The target is a YkgJ family cysteine cluster protein from Chroococcus sp. FPU101.

Target sequence: MMETWQCAKQCGACCHLDPQERPDLEDYLSHDELEQYLGMVGNDGWCVNFDQLTRQCQIYDSRPRFCCVKPDTFEQMYQISPSEFNEFAIDCCRQQITGVYGENSPEMKRYNQVIKTTR

Starting antibody Fv, with VH and VL each numbered sequentially: VH: EVQLLESGGGLVQPGGSLRLSCAASGFFFKASDMSWVRQAPGKGLEWVSAIKHIKTQTYYADSVKGRFTISRDNSKNTLYLQMNSLRAEDTAVYYCAKEELFLLIIDFWGQGTLVTVSS VL: DIQMTQSPSSLSASVGDRVTITCRASQSKYRSYNWYQQKPGKAPKLLIYAAKKLESGVPSRFSGSGSGTDFTLTISSLQPEDFATYYCQQSYHFILTFGQGTKVEIK

Predicted structure:
């Protein structure tokens, strides 16, 4: 069955920024980007720009590079070719959802449904 | 399911060379970071080397730097460790290890292959 | 150079006991601590990552806590299958560092 990466509506997993769960930040971010990232981390580990009631990013259209799930961004940050992006991005999202919500969470079930819908 | 199968261990004299292989399956090998970890008889775990999915990025423990070379063949889903100038203290079980992307942890281990360096 | 000090090096306990193992890093710049279990003759397996998160399939009697330089692994009620050696691990700049190990023996 073919799976196609898509952002699940009101997921929010990528906005959980807790540095304890991302020990390799400085390996992928420049010094300036790392400072920006750490400045976005709220007291509870969630991004200060993430509205936890609506599960929406308040700065979605002006997100930093490291918040963008796009083939060209992932090629620049992780040296993953555009042809590899789909599988890589799905793995990243599943890993993040597992860490934030749990492997058997409603969020994981919803994500797996979204990526199996090719429309 | 993830499977890692090491091979190439054996008895070798000091100063000799040996090449370990690890056949991997059940995951997206090309996008995965991989490590070798060794354990001398009756001793604890010692990280040896890592290779990122960006295959030009390799890392080594000081104890093996200059003597060991980690590499990968993504077309064969195989990780390698070339060991040169072997010493008695290199005697150990060598584990192939899959790192979980971005977490710098080892989520799957092979069963190991024994390397014995003695005259 | 960064060092991990794990204590105790070994312990004996009865089934049902609460067991605590500690790990101290020489520096506080690591962001997460991880715990592995290794049974005799077997490869290690991951128990806990990011200080307190249980790996899938790990029983809830295992827990982790701590921050900065001091981290603990707790087994709330020791079971016969928990006879093993436990290792803490942390990372800095792609280098993984393991503690010396704690051998847990069950009577």

All structures here are models, and the effects on binding are estimates that no experiment has tested.

The first candidate combines VH F28Y/K30N with VL A50S/K53S, and its predicted binding is weaker than that of the starting design. In CDR-H1, VH Phe28 originally lies against target Glu84, Glu87 and Phe88, while VH Lys30 forms a salt bridge with Glu84. In CDR-L2, VL Ala50 only grazes the target, but VL Lys53 pairs with target Glu21 and hydrogen-bonds to the backbone of Gly99. The mutant cannot be placed reliably, so its contacts are unknown. Taking both lysines away from an acidic surface is a plausible cost, though their effect cannot be separated from that of the other mutations. The starting design remains the running best.

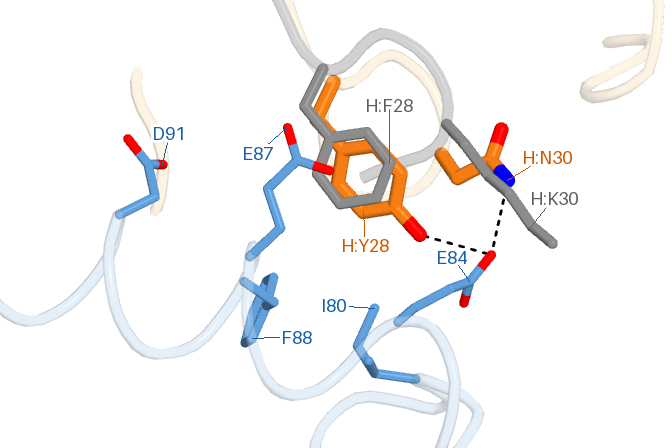
VH F28Y/K30N beside target Glu84, Glu87 and Phe88, with old side chains in gray, new ones in orange and target residues in blue. Throughout, dashed lines are the polar contacts of just the one model drawn; the description keeps to bonds found in a majority of the models.

Next comes VH F28E/D33Q/F102L/L103Y, which is predicted to be deleterious and is set aside. VH Asp33 and Leu103 make only marginal contact in the running best, whereas VH Phe102, in CDR-H3, sits among target Asp24, Tyr28, Tyr78, Phe88 and Cys92. A leucine there would offer less surface to this largely aromatic patch, and a glutamate at VH 28 would put negative charge beside target Glu84 and Glu87. Either could matter, but the model gives no dependable arrangement in which to check.

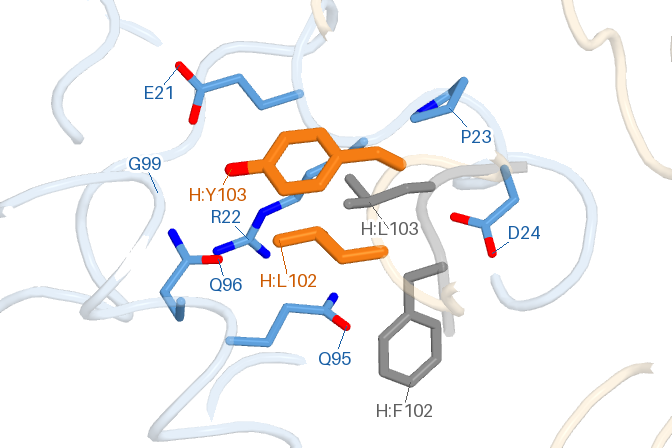
VH F102L/L103Y laid onto the earlier design's pose, near target Pro23, Asp24, Gln95 and Gln96.

With VL S32G alone, in CDR-L1, predicted affinity is essentially unchanged. Serine and glycine both just brush target Gln20 and Pro23, so little is lost with the side chain. Elsewhere, VL Tyr33 gains contact with target Gln20 and VH Leu103 with Glu21, while VH His53 loses its hydrogen bond to the target Tyr78 backbone and VL Arg31 leaves Pro19. These small exchanges may cancel, and the mutation is not kept.

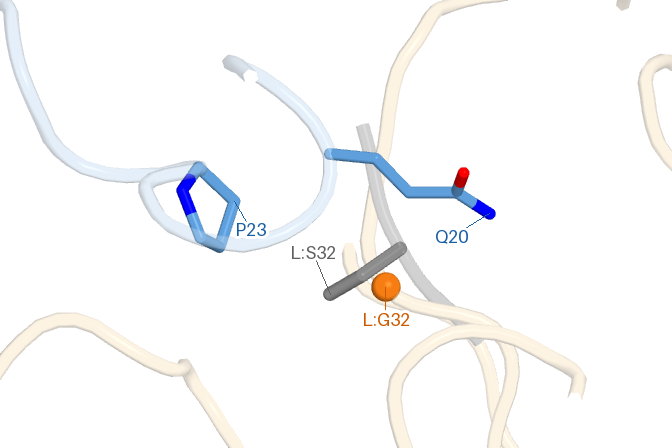
VL S32G next to target Gln20 and Pro23.

The CDR-L3 mutation VL H93N is predicted to be neutral. The histidine rests against target Glu26, and the smaller asparagine finds no consistent partner. This suggests that the contact contributes little in this setting. The running best keeps its histidine.

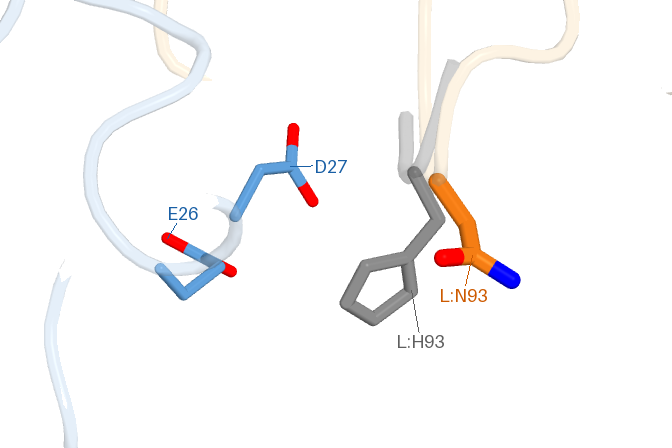
VL H93N with target Glu26 and Asp27.

For VH F28Y/L103D, predicted affinity is lower. The tyrosine adds a hydroxyl to the ring that lies along target Glu84, Glu87 and Phe88. The aspartate replaces a CDR-H3 leucine at the fringe of target Glu21, Pro23 and Gln95, where a carboxylate could be repelled by Glu21 or lose water without finding a partner. No trustworthy pose emerges, and although both candidates containing VH F28Y have fared worse, neither tests it alone. The starting design still stands.

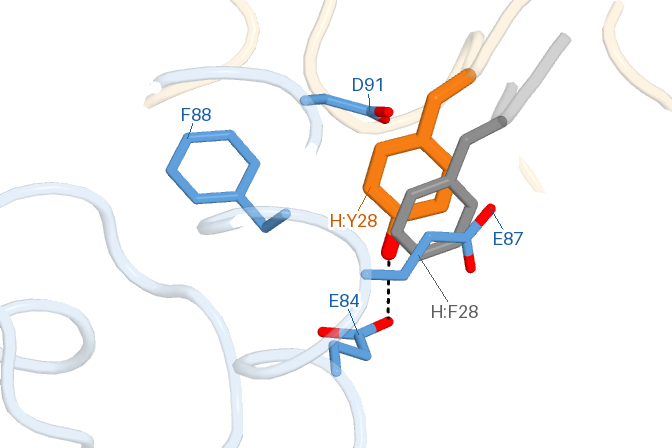
VH F28Y alongside target Glu84, Glu87, Phe88 and Asp91.

The pair VH H53F/F102I gives stronger predicted binding and becomes the running best. In CDR-H2, VH His53 had hydrogen-bonded to the backbone of target Tyr78, and the phenylalanine instead packs against Tyr78 and Phe88. VH Ile102 gives up the aromatic contacts of its predecessor, keeps target Cys92, and meets Gln95 through both packing and a hydrogen bond from its own backbone. The Fv shifts, bringing VL Tyr30 onto target Pro23 and shedding some other contacts, including that of VH Leu104 with target Asp24. One reading is that VH 53 takes over the aromatic patch while CDR-H3 settles against Gln95, but the credit belongs to the pair.

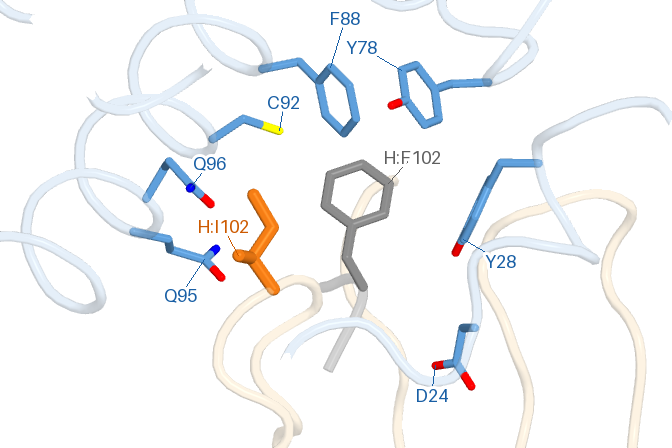
VH F102I among target Tyr28, Tyr78, Phe88, Cys92 and Gln95.

On this background, VH I54G with VL Y30N/R31Y/Y49K is predicted to be strongly deleterious. In the running best, VH Ile54 covers target Tyr28 and Tyr78, VL Tyr30 leans on target Pro23, and VL Arg31 hydrogen-bonds with target Gln20. The framework residue VL Tyr49 scarcely reaches target Thr98. The new contacts cannot be assigned with confidence, but stripping nonpolar surface from both chains and removing an arginine near acidic residues could reasonably explain the loss. None of these mutations goes forward.

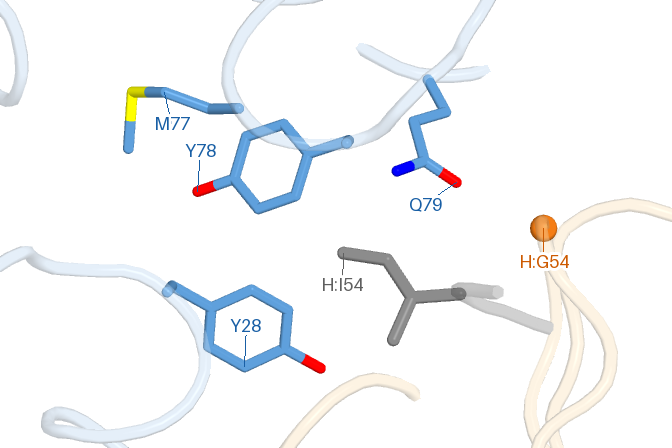
VH I54G superposed on the earlier design's pose, with target Tyr28, Met77, Tyr78 and Gln79.

Combining VH L101Y with VL R31Q weakens predicted binding, so the running best is unchanged. VH Leu101 sits against target Phe88, where a tyrosine may be too bulky. A glutamine at VL 31 could in principle still hydrogen-bond to target Gln20, but it lacks the arginine's reach and charge. Both explanations are tentative, since the mutant's position on the target is uncertain.

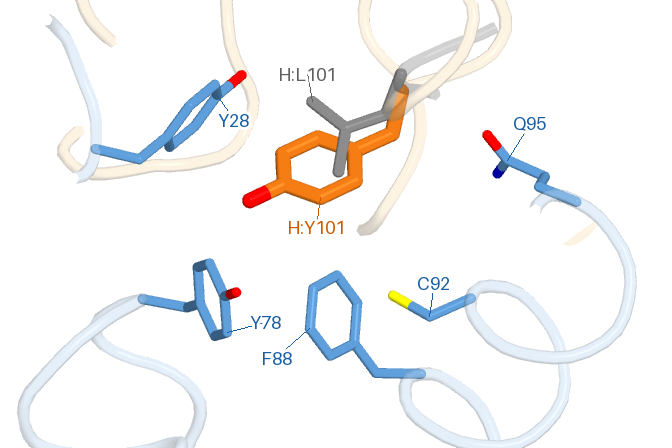
VH L101Y near target Tyr28, Tyr78, Phe88 and Gln95.

The next candidate, VH K30F/F53Y, has much lower predicted affinity and is discarded. A phenylalanine at VH 30 cannot keep the lysine's salt bridge to target Glu84. A tyrosine at VH 53 brings a hydroxyl into the contact with target Tyr78 and Phe88, where it might be buried without a partner. With no reliable model of this complex, the loss cannot be divided between them.

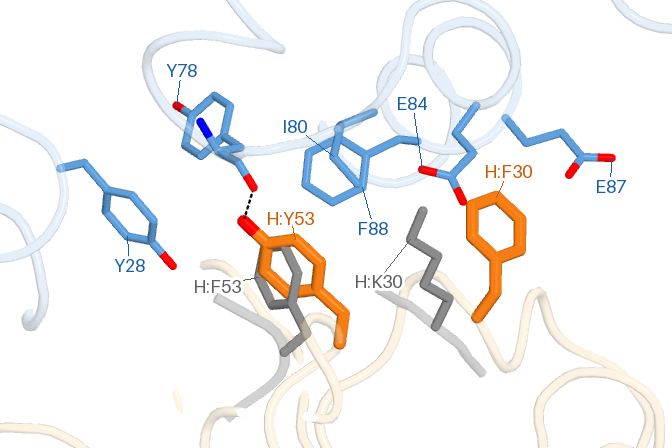
VH K30F/F53Y with target Tyr78, Ile80, Glu84 and Phe88.

VL S32V, made on its own, is predicted to be beneficial and is carried forward. The serine has no persistent contact in the running best, and the valine only skims target Gln20, so direct contact explains little. The gains appear elsewhere: VL Arg31 forms a salt bridge with target Glu21, and VH Leu103 engages target Gln95 by packing and through its backbone. Glycine here was neutral, albeit on an earlier background, so the branched side chain may help by steadying CDR-L1 and its neighbours.

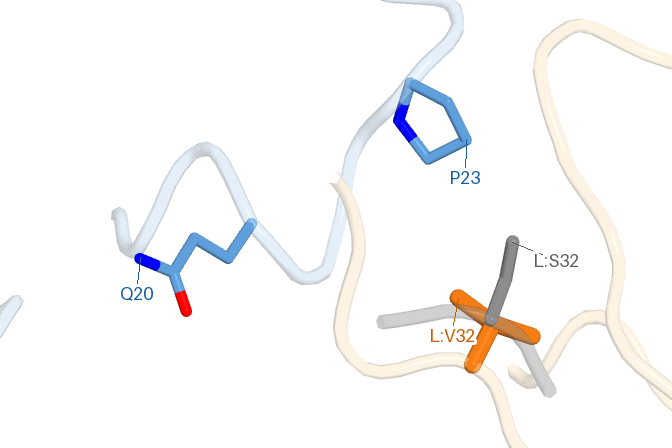
VL S32V next to target Gln20 and Pro23.

With VH K30R/F53G/I54P and VL Y30K together, predicted binding is weaker. VH Arg30 hydrogen-bonds to the backbone of target Gln79 but lacks the bridge to Glu84. VH Gly53 loses the packing against target Tyr78 and Phe88, and VH Pro54 retains only Tyr78 where the isoleucine also reached Tyr28 and Gln79. VL Lys30 hardly meets the target, whereas the tyrosine lay against Gln20 and Pro23, and its neighbour VL Arg31 lets go of target Asp18 and its hydrogen bonds to Gln20. A new contact between VH Leu101 and target Tyr78 apparently cannot offset so much lost packing, and the candidate is dropped.

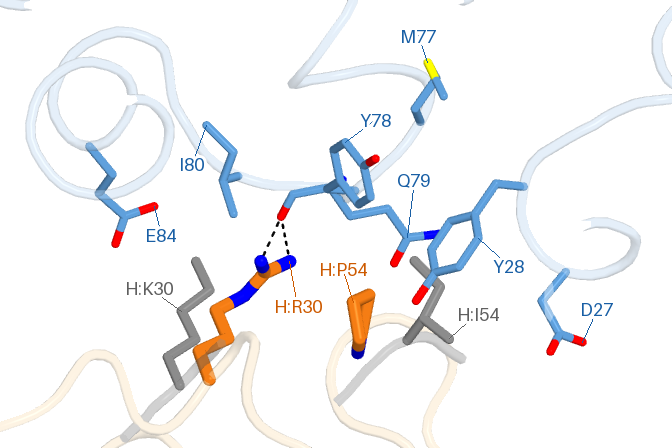
VH K30R/I54P near target Tyr28, Tyr78, Gln79 and Glu84.

With VH K30R/F53I/K55Y/Q57N, predicted affinity is much higher, making this the running best. This time VH Arg30 holds both the salt bridge to target Glu84 and the hydrogen bond to the Gln79 backbone, as a guanidinium group is well equipped to do. VH Ile53 preserves the packing against target Tyr78 and Phe88, so that contact does not require a ring. VH Tyr55 replaces a loosely placed lysine, lying against target Gln79 and hydrogen-bonding to it through its own backbone. VH Asn57 has no lasting contact, where the glutamine had only grazed target Asp27.

Further off, VL Lys53 regains its salt bridge with target Glu21 and VL His93 engages Asp24 and Glu26, while VH Ile54 leaves target Tyr78. The added hold around Gln79 is an attractive explanation, but no mutation is isolated, and VH K30R also appeared in the preceding candidate.

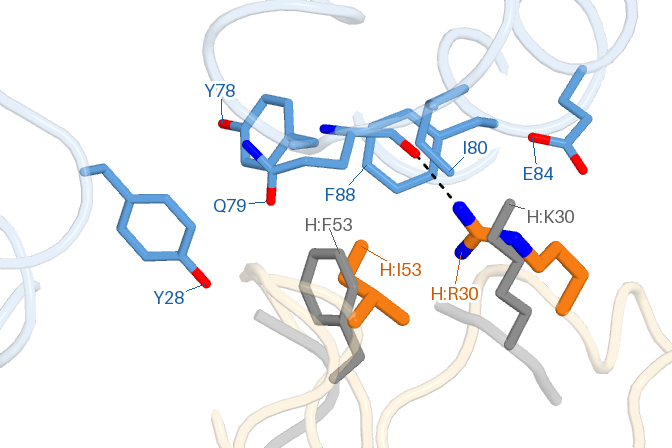
VH K30R/F53I with target Tyr78, Gln79, Glu84 and Phe88.

VH L101I leaves predicted binding about where it was. Both isomers pack against target Phe88, although the isoleucine lacks the leucine's backbone hydrogen bond to target Gln95. The nonpolar contact therefore seems the more important role of this position. The leucine is retained.

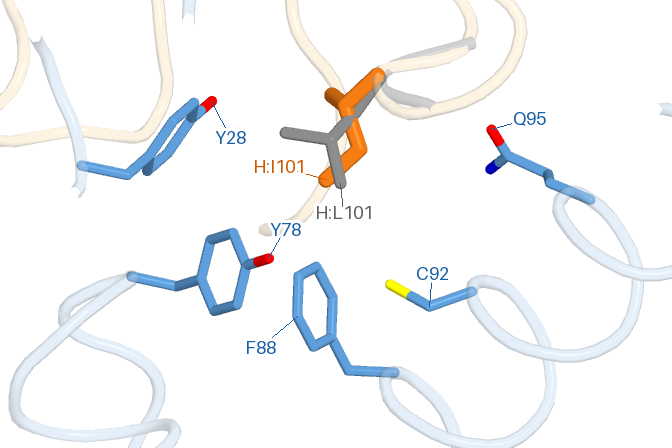
VH L101I near target Tyr78, Phe88, Cys92 and Gln95.

The charge reversal VH E99K, in CDR-H3, is predicted to be highly deleterious and is not adopted. Neither side chain makes steady contact with the target, so direct contacts do not explain the result. In the model, VH Tyr55 loses its hold on target Gln79 and VL Lys53 its bridge to Glu21, even as VH Lys52 pairs with target Asp24 and Asp27 and VH Ile54 reaches Gln79. VH Glu99 may help organize the binding loops from within the Fv.

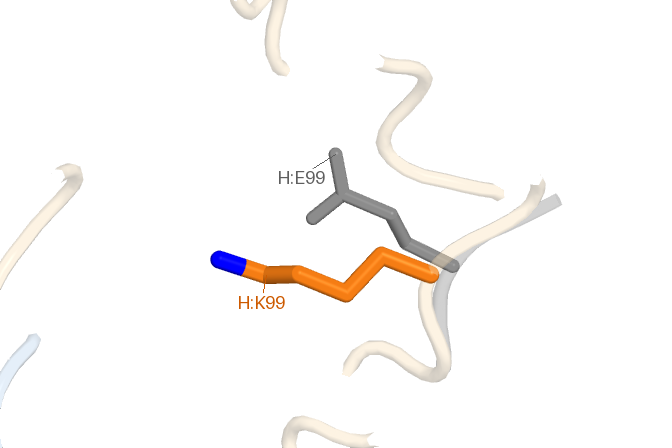
VH E99K, with no target residue close enough to be drawn.

The best design overall carries VH K30R/H53I/K55Y/Q57N/F102I and VL S32V. Its interface is modelled with confidence, and its predicted binding is much stronger than that of the starting design.

Its sequence is: VH: EVQLLESGGGLVQPGGSLRLSCAASGFFFRASDMSWVRQAPGKGLEWVSAIKIIYTNTYYADSVKGRFTISRDNSKNTLYLQMNSLRAEDTAVYYCAKEELILLIIDFWGQGTLVTVSS VL: DIQMTQSPSSLSASVGDRVTITCRASQSKYRVYNWYQQKPGKAPKLLIYAAKKLESGVPSRFSGSGSGTDFTLTISSLQPEDFATYYCQQSYHFILTFGQGTKVEIK

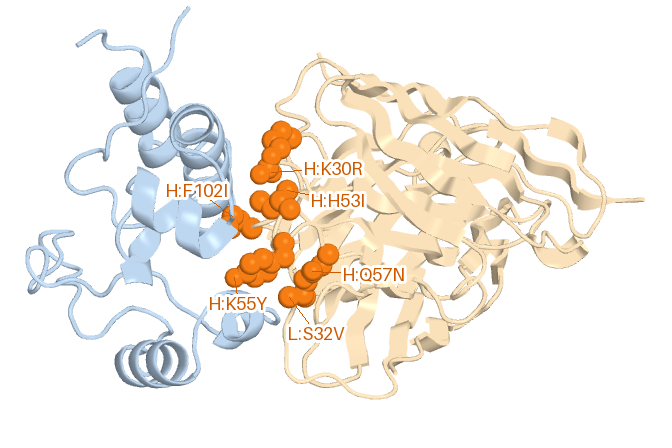
The whole final complex, with the target in pale blue, the binder in pale orange and the side chains that differ from the start as orange spheres.

Against this target, the predictions favor nonpolar side chains over the aromatic patch of Tyr28, Tyr78 and Phe88, supplied by VH Phe28, Ala31, Ile53, Ile54 and Leu101. Phenylalanine or isoleucine can make the contact at VH 53, and leucine or isoleucine at VH 101. Beside this patch, they favor aliphatic residues at VH 102 and 103, with the CDR-H3 backbone hydrogen-bonded to target Gln95. VH Tyr55 covers target Gln79, while VL Tyr30 and the small, branched VL Val32 lie around target Pro23, and VL Phe94 meets target Asp24, Asp27 and Tyr28.

Positive charge is favored where it has a specific partner: VH Arg30 with target Glu84, VL Arg31 with target Asp18 and Glu21, and VL Lys53 with target Glu21. Candidates that remove these charges, cut VH 53 or 54 down to glycine, or put acids at VH 28 or 103 all have weaker predicted binding, though each carries other mutations too. The acidic surface does not reward positive charge everywhere, however, and the predictions strongly favor glutamate over lysine at VH 99, even though it makes no steady contact with the target.